Side-chain changes in a minibinder against a Bacillus peptidase C39-like protein

The target was a peptidase C39-like domain-containing protein from Bacillus sp. RO1. The site consisted mostly of loops, with contributions from helix and strand residues.

Target sequence: MLGYKGQLSSADGSYAGITAPYDYVTDRYGTGWSLKSSKYVSYVPALLQSNFTGGPDNCTITSLTAVFKHYQSVGYSRIPSNVTTIYNDVRTIALKHGYKDSGGTPPTKISTIAKEVWAKYGYTSGNSSSLYVWSWSDFKRESDNNRPYLINMANGYYKNHTVTAIGYLSYGKSGRSDVNLIQVRDNWTTSTRYIDKNAFSCCGSITRIYP

Starting sequence of the 94-residue minibinder: MSKYERLTDKFMYYIYKLGFIAQQIKEELKSQEKKNPKIIKLLKKVLNKVDESIEIVDWYYDNEPDDLDELEKHANYAEEMAKKYLKEFKKLIS

Predicted starting complex, target first:
């Protein structure tokens, strides 16, 4: 497949996410940056969408599966412990809302799917919402509250793809605005990847999923 | 990259753009001090039209279109509506 430019072309944001965050910051923004703050959301599995039945366009429901597995791991025990069971439940609900294995998930239905997954497991206060306009605080707040979330992208680091946000690295330099990198599980690899909030292309959404 | 893939990418890009526009209008409506009820009414009208335009995404996912002419028509429609309603929104808040 020609045309993909992994982390080595991350300055334009057209391809897969960053793998070497400090090198990226130095290459893009120069020297002298230091890690100012960071957050990692534990217990979000690095799922491969290709390991599940149904696909190849199952990125969104794979990310939803990772989010609900996280919640199971942190005490929401009515959620099944088996990841494949969660995936199959999510897929069954998604199929009612326009998801197709070949075609993907309508971005306008993702929060509805998530709310129905909460309800399936008996969590009537469980909720979800999508944001198409955001500030850095919208990303930071989710991670600071130990909540993974979805980033849905038409283009940029990932094309027509959903990834799971699981934390951030904030780099600071005197006299400069922070460089904020979002840590993601991309459903294609098990390695940690990052996207640069400042190089995040227009036209995507984030989906919050919260008890 | 196939023509199907390029048209699908264009369609989805502008569906997300319509979502972006809808949210910007909603945030503007929240920030209004209700000093101009005519502008509020016009903003709500544009928002309704944006929401109606987004619904064409249901056609794509319900039908899995394989007719490239029809896919192109829908992708062009999404593009036209996004550009039209962004312009209308900006005019109302200028």
């Amino acid at each position: 497949m020609l045309g993909y430019k992994g982390q080595l072309s991350s300055a334009d944001g057209s391809y897969a996410g960053i793998t070497a965050p400090y090198d990226y910051v130095t290459d893009r923004y120069g020297t002298g940056w230091s890690l100012k703050s960071s957050k990692y959301v534990s217990y979000v599995p690095a799922l491969l969408q290709s390991n599940f039945t149904g696909g190849p366009d199952n990125c969104t429901i794979t990310s939803l599966t990772a989010v609900f597995k996280h919640y199971q791991s942190v005490g929401y025990s009515r959620i099944p412990s088996n990841v494949t069971t969660i995936y199959n439940d999510v897929r069954t609900i998604a199929l009612k809302h326009g998801y197709k294995d070949s075609g993907g998930t309508p971005p306008t239905k993702i929060s509805t799917i998530a709310k129905e997954v909460w309800a399936k497991y008996g969590y009537t206060s469980g909720n979800s919402s999508s944001l198409y306009v955001w500030s850095w605080s919208d990303f930071k707040r989710e991670s600071d509250n130990n909540r993974p979330y979805l980033i849905n992208m038409a283009n940029g680091y990932y094309k027509n793809h959903t990834v799971t946000a699981i934390g951030y690295l904030s780099y600071g330099k005197s006299g400069r605005s922070d460089v904020n990198l979002i840590q993601v599980r991309d459903n294609w690899t098990t390695s940690t990847r990052y996207i640069d909030k400042n190089a995040f292309s227009c036209c995507g959404s984030i989906t919050r999923i919260y008890p | 990259m196939s023509k199907y893939e390029r048209l699908t990418d264009k369609f989805m890009y502008y569906i997300y753009k319509l979502g972006f526009i809808a949210q910007q209008i909603k945030e503007e409506l929240k920030s209004q001090e209700k000093k101009n009820p005519k502008i509020i009414k016009l903003l709500k009208k544009v928002l309704n039209k944006v929401d109606e335009s987004i619904e064409i995404v249901d056609w794509y996912y319900d039908n899995e279109p394989d007719d490239l002419d029809e896919l192109e028509k829908h992708a062009n429609y999404a593009e036209e509506m996004a550009k039209k309603y962004l312009k209308e929104f900006k005019k109302l808040i200028s």

All structures and binding outcomes described here were computed, and none was measured.

In the starting model, the binder's first helix placed Y16 among target P107, Y132, N152, A154 and C203 to S205, with binder F20 and Q23 against target Y132 and V133. On the second helix, D58 paired with target K109, and Y61 lay along target G103 to P107. Each candidate was built from and compared with the baseline, the best design up to that point.

Introducing D58A into the binder decreased its predicted affinity for the target. Alanine removed the carboxylate that had formed a salt bridge with target K109, and the candidate could not be placed reliably. The charge pair probably helped to anchor the second helix.

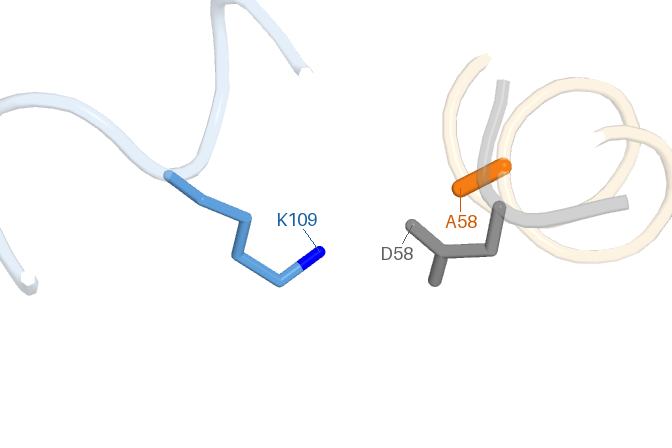
Close-up of D58A near target K109, with the old side chain in gray, the new one in orange and the target in blue. The close-ups each come from a single predicted structure, whose polar contacts are dashed; the text follows the consensus of the predictions, so the two can differ.

The binding prediction for E27F, V57D and Y61F together was a loss. Binder E27 had made no stable contact, V57 had rested on target T108, and Y61 had hydrogen-bonded to the backbone of target T105. No dependable pose emerged. Putting a charge at a nonpolar contact and removing the tyrosine hydroxyl were both plausible costs, but neither was isolated.

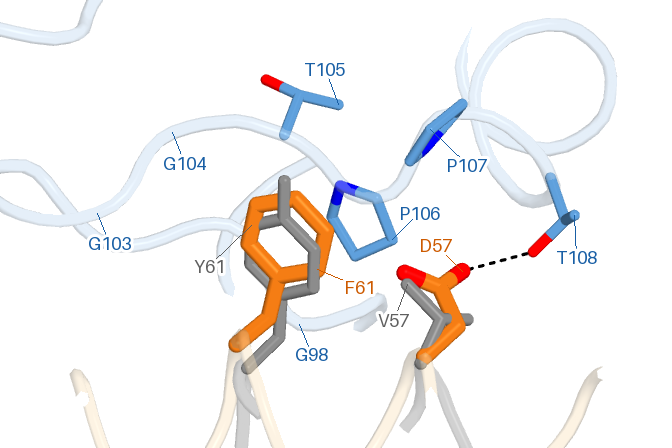
Close-up of Y61F and V57D with target G98 and G103 to T108.

Against the baseline, Q23R was predicted to bind far better. The glutamine had hydrogen-bonded to the backbone of target Y132 and V133. Arginine kept the bond to Y132, reached the backbone of target C202 and lay against V133 and W134, suggesting that its length and multiple hydrogen-bond donors let it bridge two loops.

The binder also shifted. Its A22 and L47 met target V133 and its M12 met target Y132, while its D9 lost a salt bridge to target K159. Binder Y16 left target P107, and F20 moved from target Y132 to C202. This candidate became the baseline.

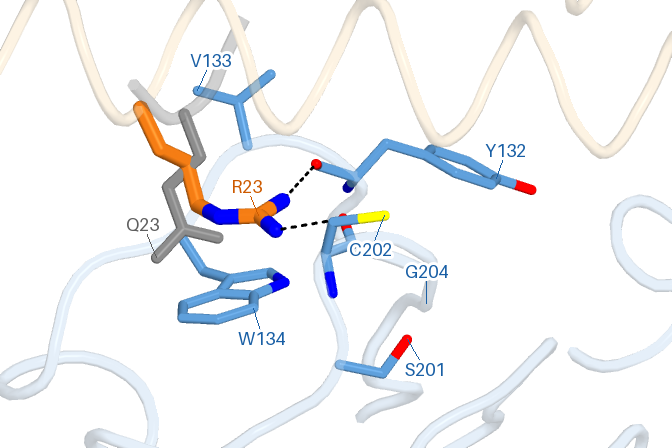
Close-up of Q23R with target Y132, V133, W134, S201 and C202.

Combining R23Q, K26E and Y61F made the binder far less sticky toward the target in the model. The restored glutamine bonded to the backbone of target Y132 and V133 without reaching C202. Binder E26 lost the lysine's contact with target V133, and F61 no longer touched target P107, T108 or K109 in the shifted pose. Undoing the arginine probably contributed, although the other changes may have added to the loss.

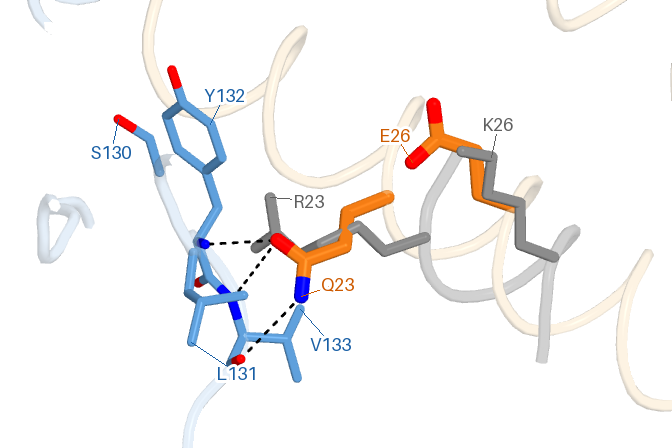
Close-up of R23Q and K26E with target S130 to V133.

Introducing F20H into the first helix greatly decreased predicted affinity. Phenylalanine had rested against target C202, whereas histidine found no lasting partner and the binder moved. In this background, the smaller, more polar ring apparently could not replace that nonpolar contact.

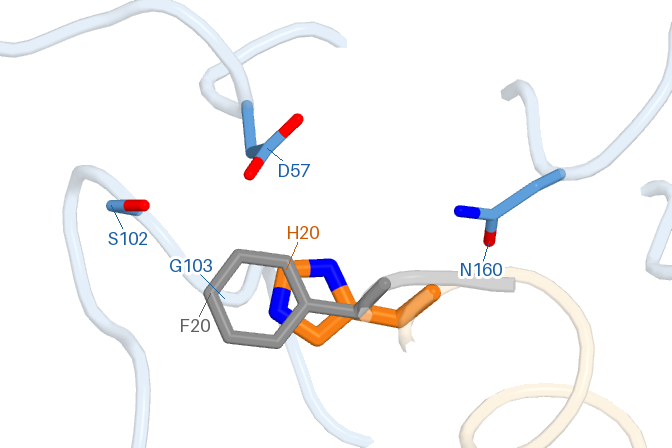
Close-up of F20H with target D57, S102, G103 and N160.

The computed binding call for R23H, D58E and Y61M was a large loss. Binder R23 had linked two target loops, D58 had bonded to target T108 and K109, and Y61 had covered target P106 to K109. Histidine shortened the first side chain, glutamate lengthened the second and methionine removed the ring of the third. The resulting pose was uncertain, and the effects could not be separated.

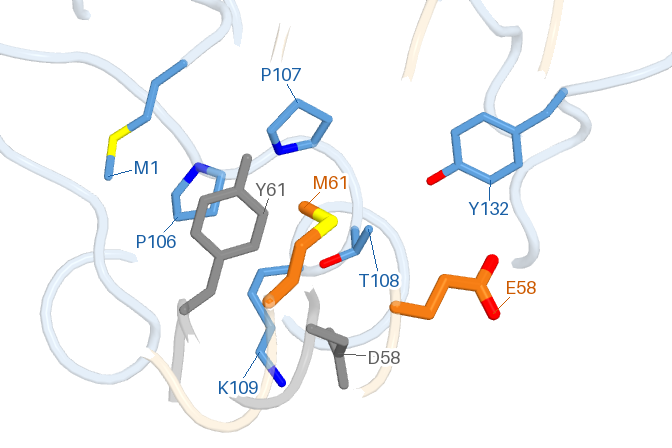
Close-up of Y61M and D58E with target M1, P106 to K109 and Y132.

Relative to the baseline, R23E was predicted to bind far worse. Arginine's bonds to the backbone of target Y132 and C202 gave way to no reliable arrangement. A glutamate carboxylate cannot donate hydrogen bonds to backbone carbonyls, so the result was consistent with a need for a long donor here.

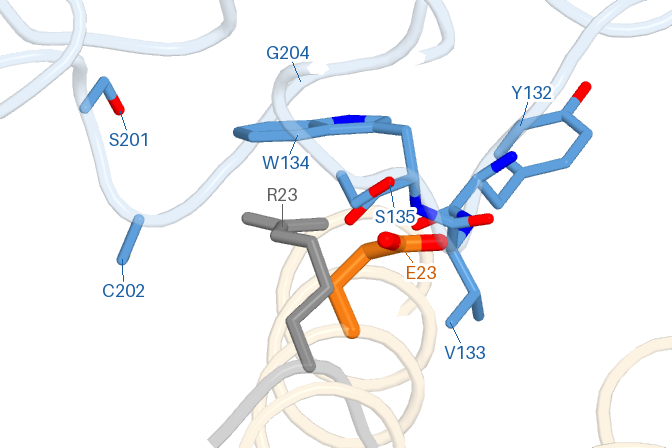
Close-up of R23E with target Y132 to S135, S201 and C202.

Together, M12W, Y16L and D58L left the modelled binder much less adherent to the target. Binder M12 had touched target P107 and Y132, while Y16 had fitted against target Y132, A154 and C203 to S205. The candidate had no well-defined placement. Extra bulk at position 12, loss of the ring at 16 and loss of the salt bridge from 58 to target K109 could each have contributed.

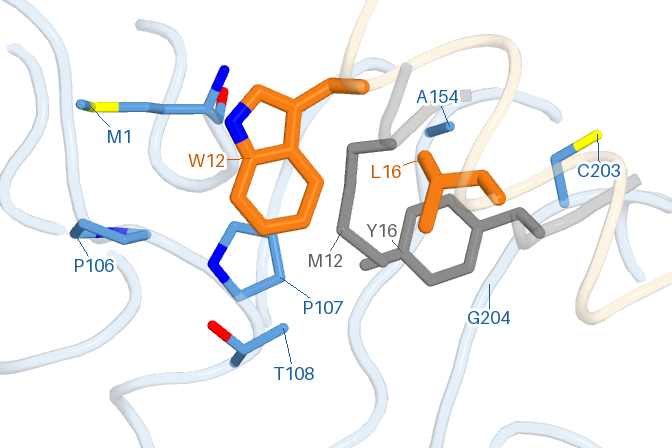
Close-up of Y16L and M12W with target P106 to T108, A154, C203 and G204.

Introducing F20L, A22I and Y61Q sharply decreased predicted affinity. The original side chains had contacted target C202, V133 and the P106 to K109 stretch, respectively. The changes removed two aromatic rings and enlarged a small interface residue, but without a trustworthy pose the cause remained unresolved.

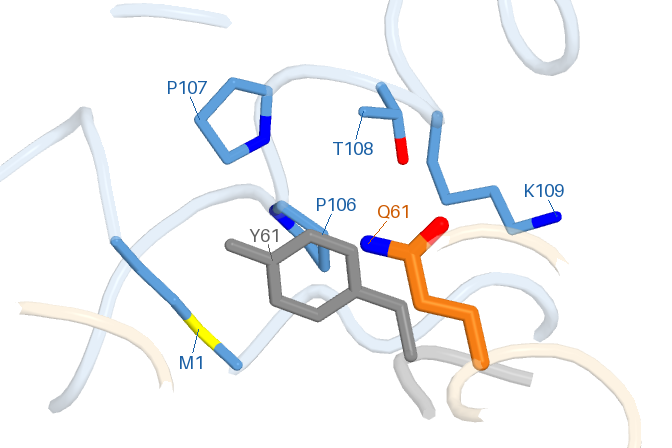
Close-up of Y61Q with target M1 and P106 to K109.

The binding prediction for Y61W was a large loss. Tyrosine had lain against target M1 and P106 to K109. In a shifted pose, tryptophan kept only P106 from that set, touching target G98, K100 and G103 and hydrogen-bonding to the G98 backbone. The larger ring seemed to fit the original surface poorly, and its new contacts did not compensate.

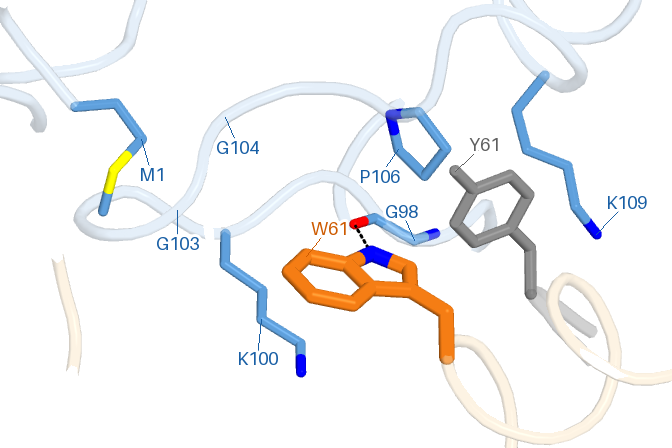
Close-up of Y61W with target G98, K100, G103, P106 and K109.

Compared with the baseline, K17E was predicted to bind about equally well. Both lysine and glutamate touched target C203 from the first helix, suggesting that this contact depended more on the side chain's carbon stem than on its charge. The change was not carried forward.

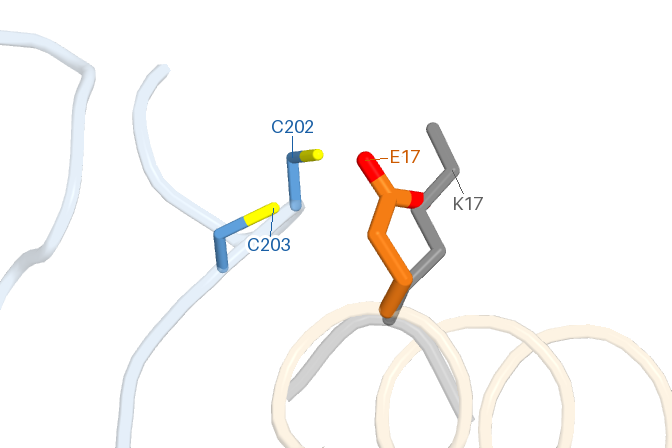
Close-up of K17E with target C202 and C203.

The F20E change rendered the binder far less sticky in the prediction. The ring that had met target C202 was gone, and no convincing pose remained. A flexible, negatively charged side chain was probably a poor substitute for a flat surface against this loop.

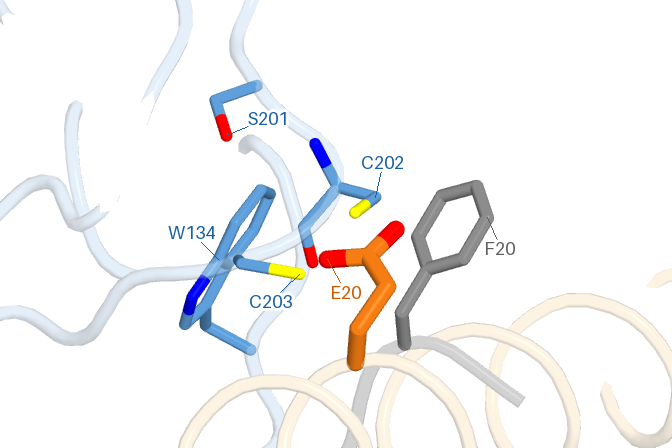
Close-up of F20E with target W134 and S201 to C203.

Introducing E5Q, K17R and F20H increased the binder's predicted affinity. Binder E5 had only grazed target K100, whereas Q5 hydrogen-bonded to the backbone of target G103. R17 touched target C202 as well as C203, and H20 kept the contact with C202 while adding a hydrogen bond to the target S201 backbone. Binder Y16 also gained a hydrogen bond to target S205.

Because F20H alone had fared far worse, the histidine's fit apparently depended on one or both accompanying changes. No single change could be credited, and all three joined Q23R in the new baseline.

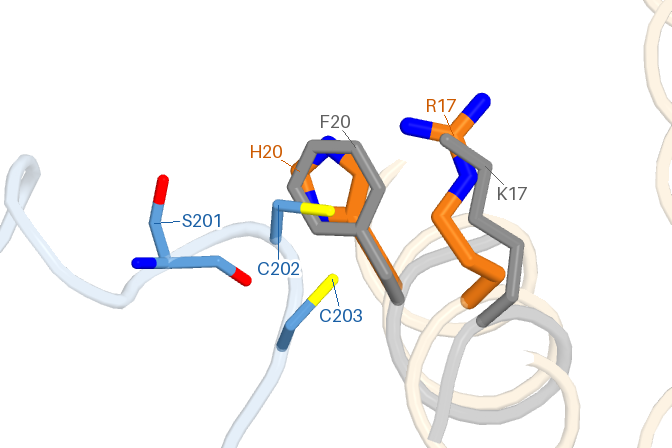
Close-up of F20H and K17R with target S201, C202 and C203.

The computed binding call for E64A was a large loss. This binder loop glutamate had formed a salt bridge with target K100, and with alanine the complex could not be modelled with confidence. The charge pair appeared to matter despite lying outside the binder's helices.

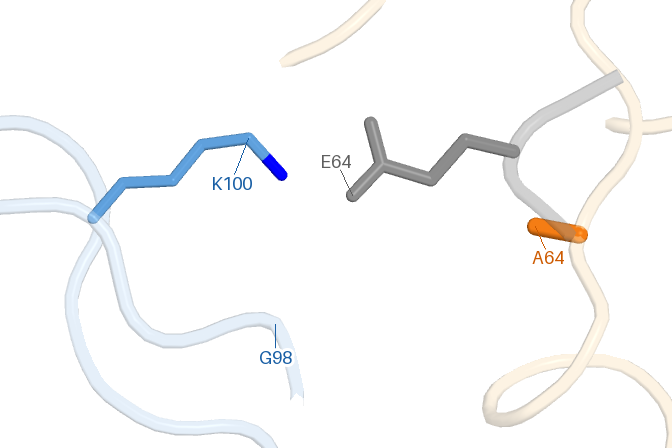
Close-up of E64A with target G98 and K100.

Against the baseline, E64Y was predicted to bind far worse. Tyrosine lost the salt bridge to target K100 and made no consistent contact of its own. Elsewhere, binder Q5 lost its bond to target G103, and M12 and R17 parted from target Y132 and C203, respectively, although binder I15 and Y16 gained contacts. Together with the alanine result, this suggested that position 64 needed negative charge, which bulk could not replace.

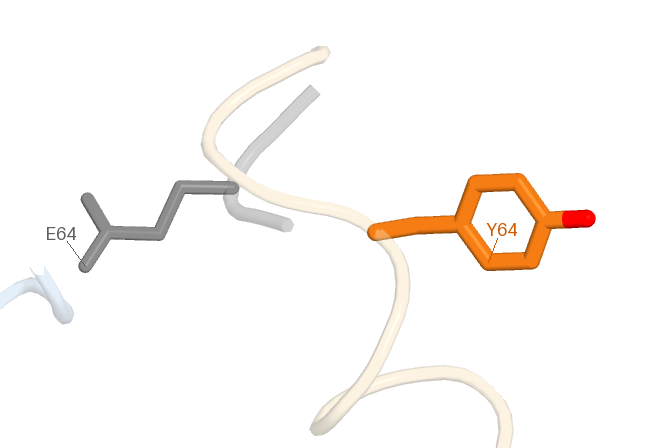
Close-up of the binder change E64Y.

The best design overall carried E5Q, K17R, F20H and Q23R. It was predicted to bind far better than the starting design, and its interface was modelled with confidence.

Final sequence: MSKYQRLTDKFMYYIYRLGHIARQIKEELKSQEKKNPKIIKLLKKVLNKVDESIEIVDWYYDNEPDDLDELEKHANYAEEMAKKYLKEFKKLIS

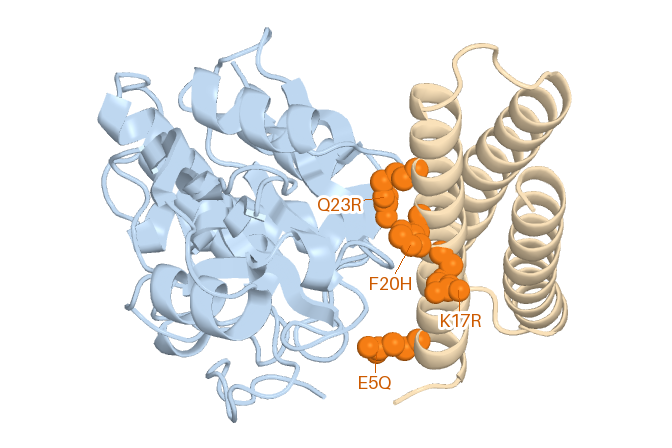
The final complex, with the target in pale blue, the binder in pale orange and side chains that differ from the start as orange spheres.

The predictions favored a first helix that combined close packing with hydrogen bonds to the target's loop backbones. The clearest preference was for arginine at binder position 23, which in the final model linked the backbones of target Y132 and S201 and rested on W134. Position 20 favored a ring against target C202, either phenylalanine or, when accompanied by Q5 and R17, histidine. Binder M12 and Y16 met target Y132, and binder A22, K26 and L47 surrounded target V133, although none of these was changed alone. Position 17 tolerated either charge.

Across the rest of the interface, the predictions favored aspartate at binder position 58 for target K109, tyrosine at 61 along target P106 to K109, and glutamate at 64 for target K100. They disfavored removing either acid, enlarging position 61 to tryptophan, placing glutamate at 20 or 23, and introducing histidine at 20 on its own.